A site that mixes hydrophobic strand and helix surfaces with charged side chains and exposed backbone asks a binder to cover nonpolar groups while still satisfying the polar ones. Such a site, on an EthD domain-containing protein from Pseudomonadota, was the target of an antibody Fv. All structures and all changes in binding were computed, and none was checked by experiment.

Target sequence: MIKVVTLLFKKPGLSKDEFRDYYENHHCQLGEKYLAPHALRYVRRYPILAGDGADDPEFDVMMEVWFENYHAMESAMGEMTTETAQAELSEDEEKLFDRDRTQSFIVDECESDLDVAEAQRDQEEL

Starting Fv: VH: QVQLVESGGGVVRPGRSLRLSCAASGFTLKDNNMNWVRQAPGKGLEWVAYIRTNPSKKYYRDSVKGRFTISRDDSKNTLYLQMNSLRTEDTAVYYCARDLDFDIDDRDSEDGDPVWGLGTTVTVSS VL: DIVMTQSPLSLSVTPGEPASISCRSSQSLQSYLDLNFLDWYLQKPGHSPQLLIYLATIRFSGVPDRFSGSGSGTEYTLKISRVEAEDVGVYYCMQTIQYPYTFGQGTKLEIK

Residues were numbered sequentially along each chain. In the starting model, heavy CDR-H3 lay against the target's N terminus and N69 to H71, while light CDR-L1 reached target V4, F67, M73, M77 and M80. This design was the initial running best.

In trial 1, heavy D105S was predicted to impair binding. The CDR-H3 aspartate had only grazed target M1, and the serine variant could not be placed reliably on the target. So slight a contact did not explain the loss.

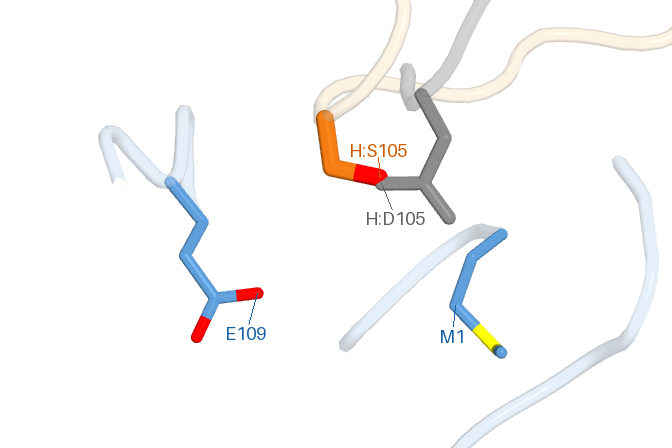
Heavy D105S near target M1 and E109, with the old side chain in gray, the new one in orange and target residues in blue. Each close-up shows one of several predicted models, with close polar atoms joined by dashes; the text follows the consensus of the predictions, so the two can differ.

Trial 2, light Y32F, scored below the running best. This CDR-L1 tyrosine had hydrogen-bonded to target H27 and rested against M80, L89 and E93. The variant's binding geometry was uncertain, but phenylalanine lacks only the hydroxyl, which suggested that the bond to H27 mattered.

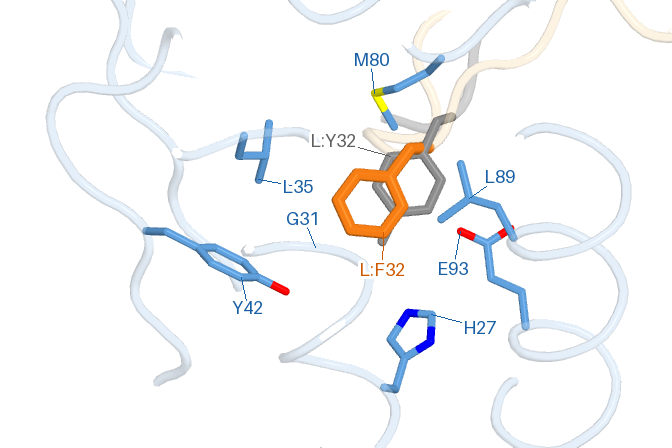
Light Y32F among target H27, G31, L35, Y42, M80, L89 and E93.

Trial 3 combined heavy D101Y and F102V and was disfavored by the calculation. In CDR-H3, D101 had hydrogen-bonded to the backbone of target Y70 and H71, while F102 had covered target I2 and Y70 and formed a main-chain bond with Y70. No dependable model of the new contacts emerged. Losing the carboxylate or the phenyl ring could each have been costly, and the trial did not separate them.

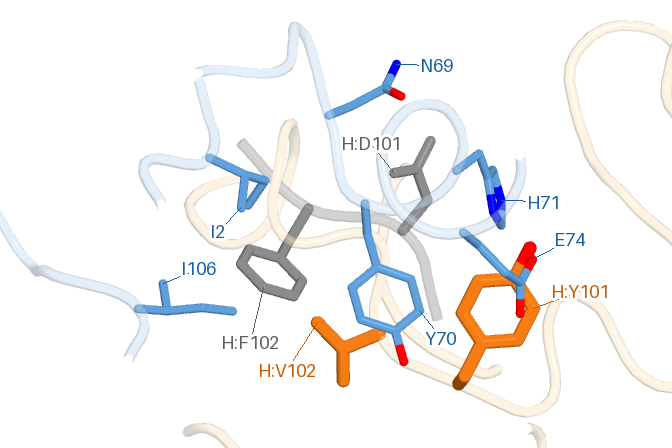
Heavy D101Y and F102V, overlaid on the earlier pose, with target I2, N69, Y70 and H71.

In trial 4, light L33Q with L35V was computed to be unfavorable. These CDR-L1 leucines had shared target V4, with light L33 also meeting F67 and M77, and light L35 meeting M73. The variant's placement was unresolved. A polar amide and a shorter branch plausibly suited this nonpolar surface less well, although neither could be blamed individually.

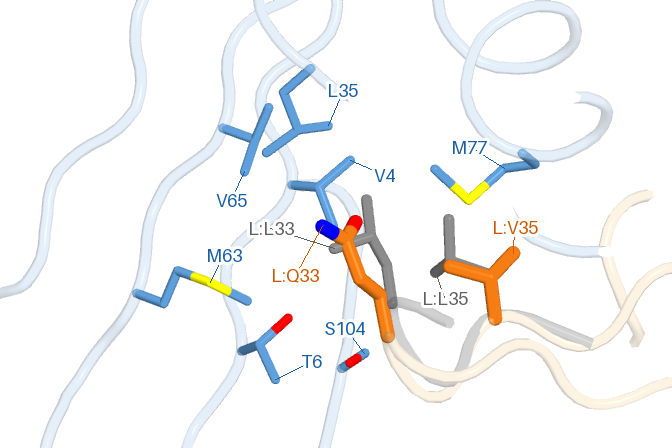
Light L33Q and L35V, overlaid on the earlier pose, with target V4, T6, M63, V65, M77 and S104.

The calculation disfavored heavy L100I in trial 5. This CDR-H3 leucine had made only marginal contact with target Y70 and H71, and the variant gave no trustworthy complex, so the contacts left the result unexplained.

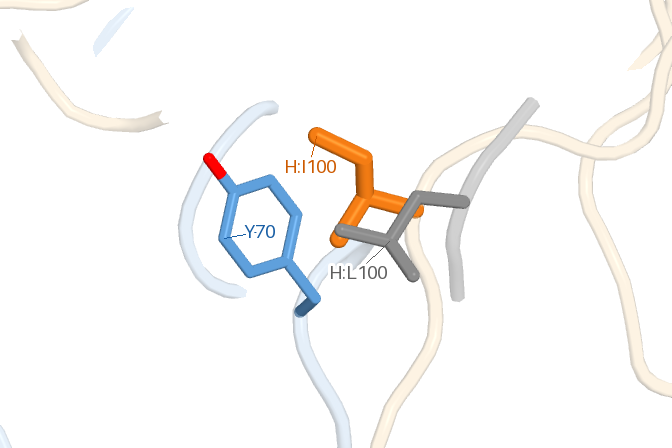
Heavy L100I beside target Y70.

Trial 6 introduced heavy N33V, which was predicted to impair binding. The CDR-H1 asparagine had both leaned on target H71 and hydrogen-bonded to it. Valine's contacts could not be established, but its side chain cannot form that bond, a likely source of the penalty.

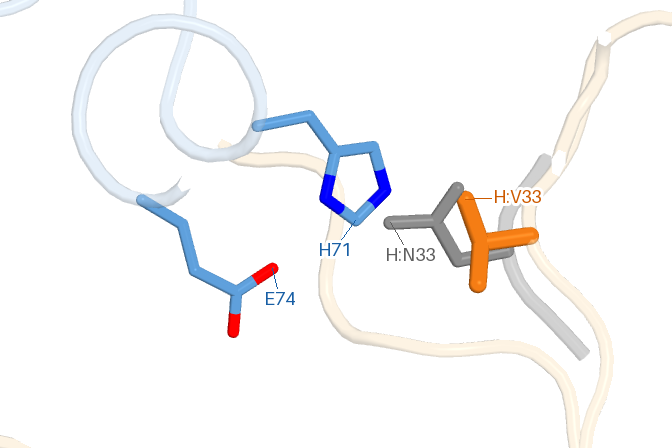
Heavy N33V, overlaid on the earlier pose, with target H71 and E74.

Light L33I, in trial 7, scored below the running best. Leucine had fitted against target V4, F67 and M77, whereas the isoleucine variant had no well-defined pose. Because the two are isomers that branch at different carbons, shape appeared to matter here as well as hydrophobicity.

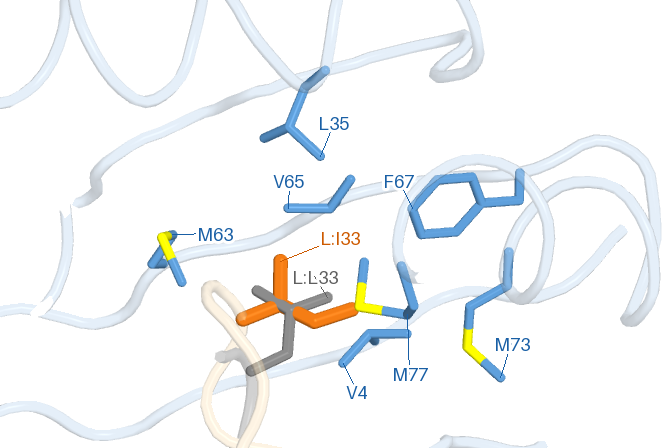
Light L33I among target V4, L35, M63, V65, F67, M73 and M77.

In trial 8, heavy D101E was computed to be unfavorable. Aspartate had sat against target N69 and H71 while bonding to the backbone of Y70 and H71, and the glutamate variant could not be positioned with confidence. Since the charge was preserved, those bonds probably required a short reach, a reading also consistent with trial 3.

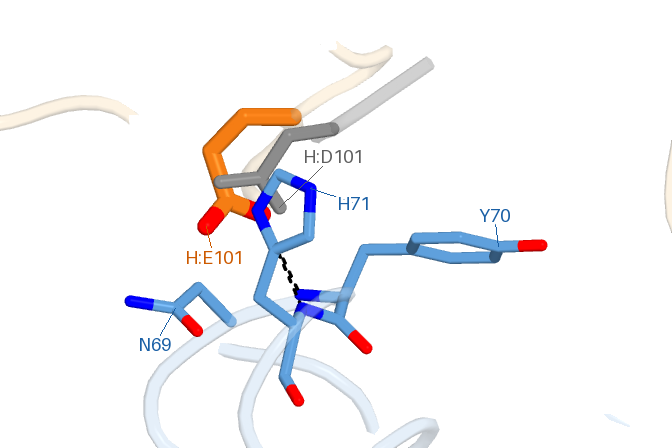
Heavy D101E with target N69, Y70 and H71.

Trial 9, light Y99F, was disfavored by the calculation. The CDR-L3 tyrosine had made no persistent contact with the target, and the variant's pose was uncertain, so the interface offered no explanation. The starting design remained the running best.

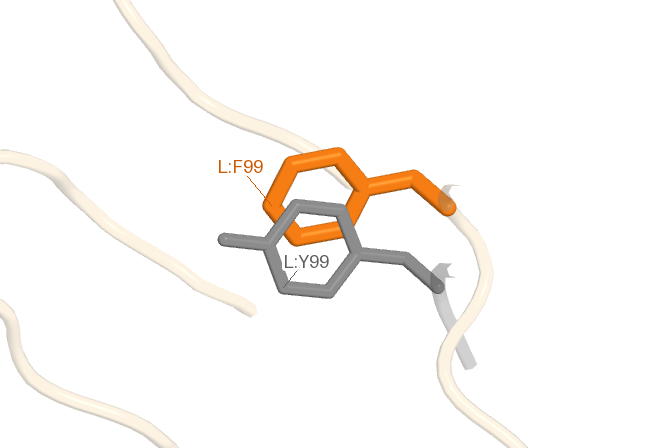
Light Y99F, with no target residue near enough to be shown.

Trial 10 paired light D34G with I97L and scored far above the running best. In CDR-L1, D34 had rested on target T102, whereas glycine only brushed R99, T102 and S104. In CDR-L3, leucine kept isoleucine's contact with target T81. Elsewhere, light Y32 gained packing with target H27 and a backbone hydrogen bond to R99 while losing L89, and heavy L100 settled against target Y70. Glycine's flexibility may have let CDR-L1 seat better, but neither replacement was tested alone. Both were carried forward.

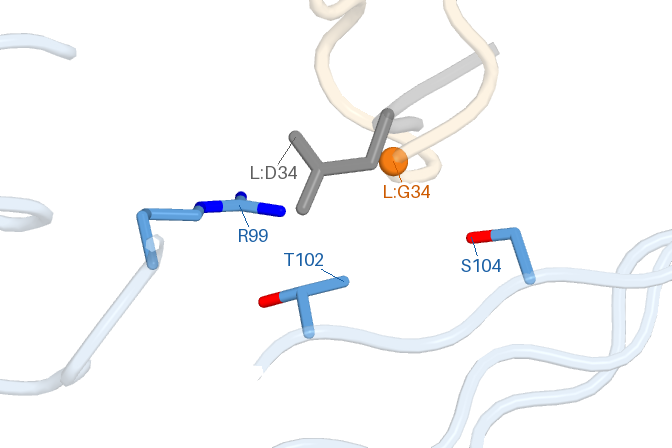
Light D34G near target R99, T102 and S104.

In trial 11, light L33Y was predicted to impair binding severely. In the running best, this leucine contacted target V4, M63, V65, F67 and M77, and its backbone bonded to T6 and S104. No reliable pose was found for the variant. Together with the glutamine and isoleucine variants, this suggested a nonpolar pocket closely matched to leucine, with little room for a phenol ring.

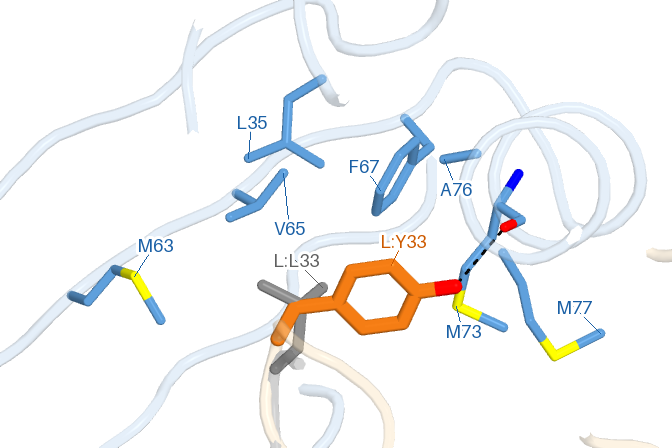
Light L33Y among target L35, M63, V65, F67, M73, A76 and M77.

Heavy I104E was favored by the calculation in trial 12. The CDR-H3 isoleucine had lain against target D108. Glutamate retained the main-chain bond with target M1, formed a salt bridge with K3, and both touched E109 and bonded to its backbone. It also brought negative charge near target D108, which lost its salt bridge to heavy R107. Neighboring contacts shifted: heavy L100 exchanged packing on target Y70 for a backbone bond to H71, heavy F102 regained its main-chain bond with Y70, and heavy D103 went from bonding to M1 to resting on it. The new polar contacts apparently outweighed the costs, and the replacement was kept.

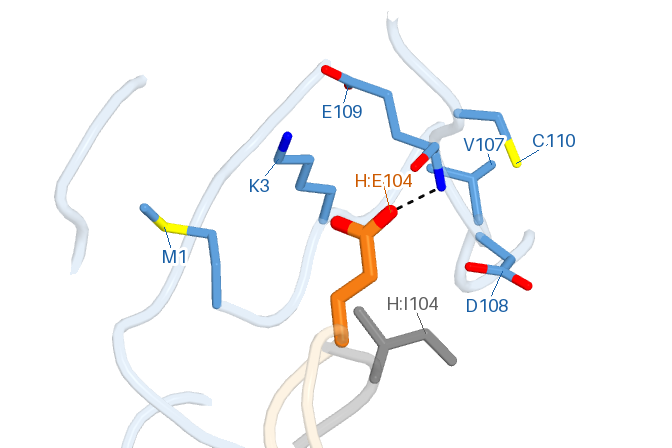
Heavy I104E with target M1, K3, V107, D108, E109 and C110.

Trial 13, light L35Y, was computed to be strongly unfavorable. The leucine had nestled among target V4, M73, S104, F105 and I106, and the tyrosine variant could not be modelled with confidence. Crowding by the larger ring was a plausible cause. A need for leucine's size would also fit trial 4, although valine was never tried alone.

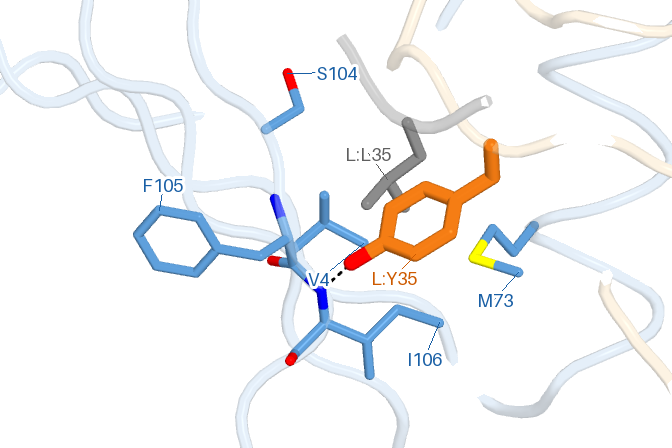
Light L35Y among target V4, M73, S104, F105 and I106.

In trial 14, light T96H was predicted to improve binding. The CDR-L3 threonine had scarcely reached target E74, whereas histidine hydrogen-bonded to it. Heavy L100 also recovered its contact with target Y70, and light Q30 gained a bond to the backbone of target R99. The longer side chain probably brought a donor within range of the carboxylate, and the replacement was retained.

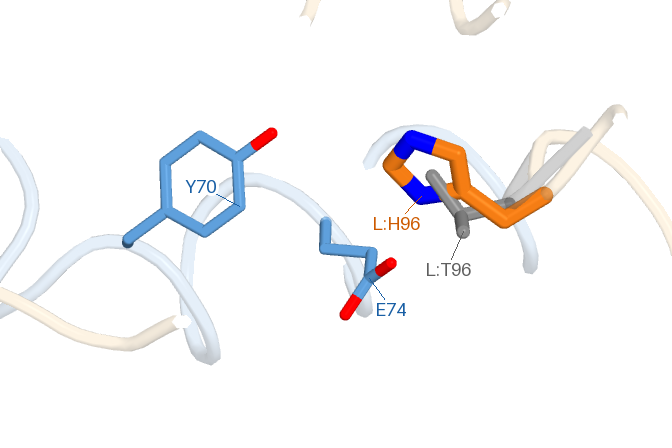
Light T96H with target Y70 and E74.

The best design overall carried heavy I104E and light D34G, T96H and I97L. It scored far above the starting design, and its interface was predicted with confidence.

Final Fv: VH: QVQLVESGGGVVRPGRSLRLSCAASGFTLKDNNMNWVRQAPGKGLEWVAYIRTNPSKKYYRDSVKGRFTISRDDSKNTLYLQMNSLRTEDTAVYYCARDLDFDEDDRDSEDGDPVWGLGTTVTVSS VL: DIVMTQSPLSLSVTPGEPASISCRSSQSLQSYLGLNFLDWYLQKPGHSPQLLIYLATIRFSGVPDRFSGSGSGTEYTLKISRVEAEDVGVYYCMQHLQYPYTFGQGTKLEIK

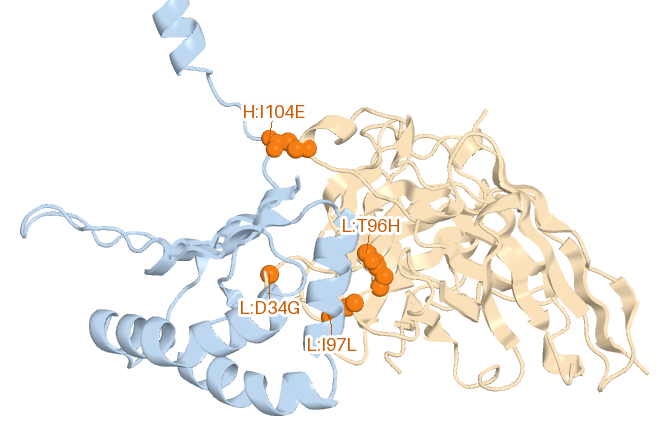
The final complex, with the target in pale blue, the binder in pale orange and side chains that differ from the start as orange spheres.

For this target, the predictions favored leucines at light 33 and 35 to fill the nonpolar surface around target V4, and a tyrosine at light 32 to bond with target H27. On the heavy chain, they favored the short polar side chains of N33 and D101 at target H71 and the adjoining backbone, with F102 covering target I2 and Y70. They also favored partners for the target's charges: a carboxylate at heavy 104 for K3 and a histidine at light 96 for E74. Glycine at light 34 and leucine at light 97 were supported only as a pair. The calculations argued against reshaping or enlarging the two CDR-L1 leucines, lengthening heavy D101, or removing the groups that bonded to the target's histidines, and they disfavored even modest replacements at heavy 100, heavy 105 and light 99, where starting contacts were slight or absent.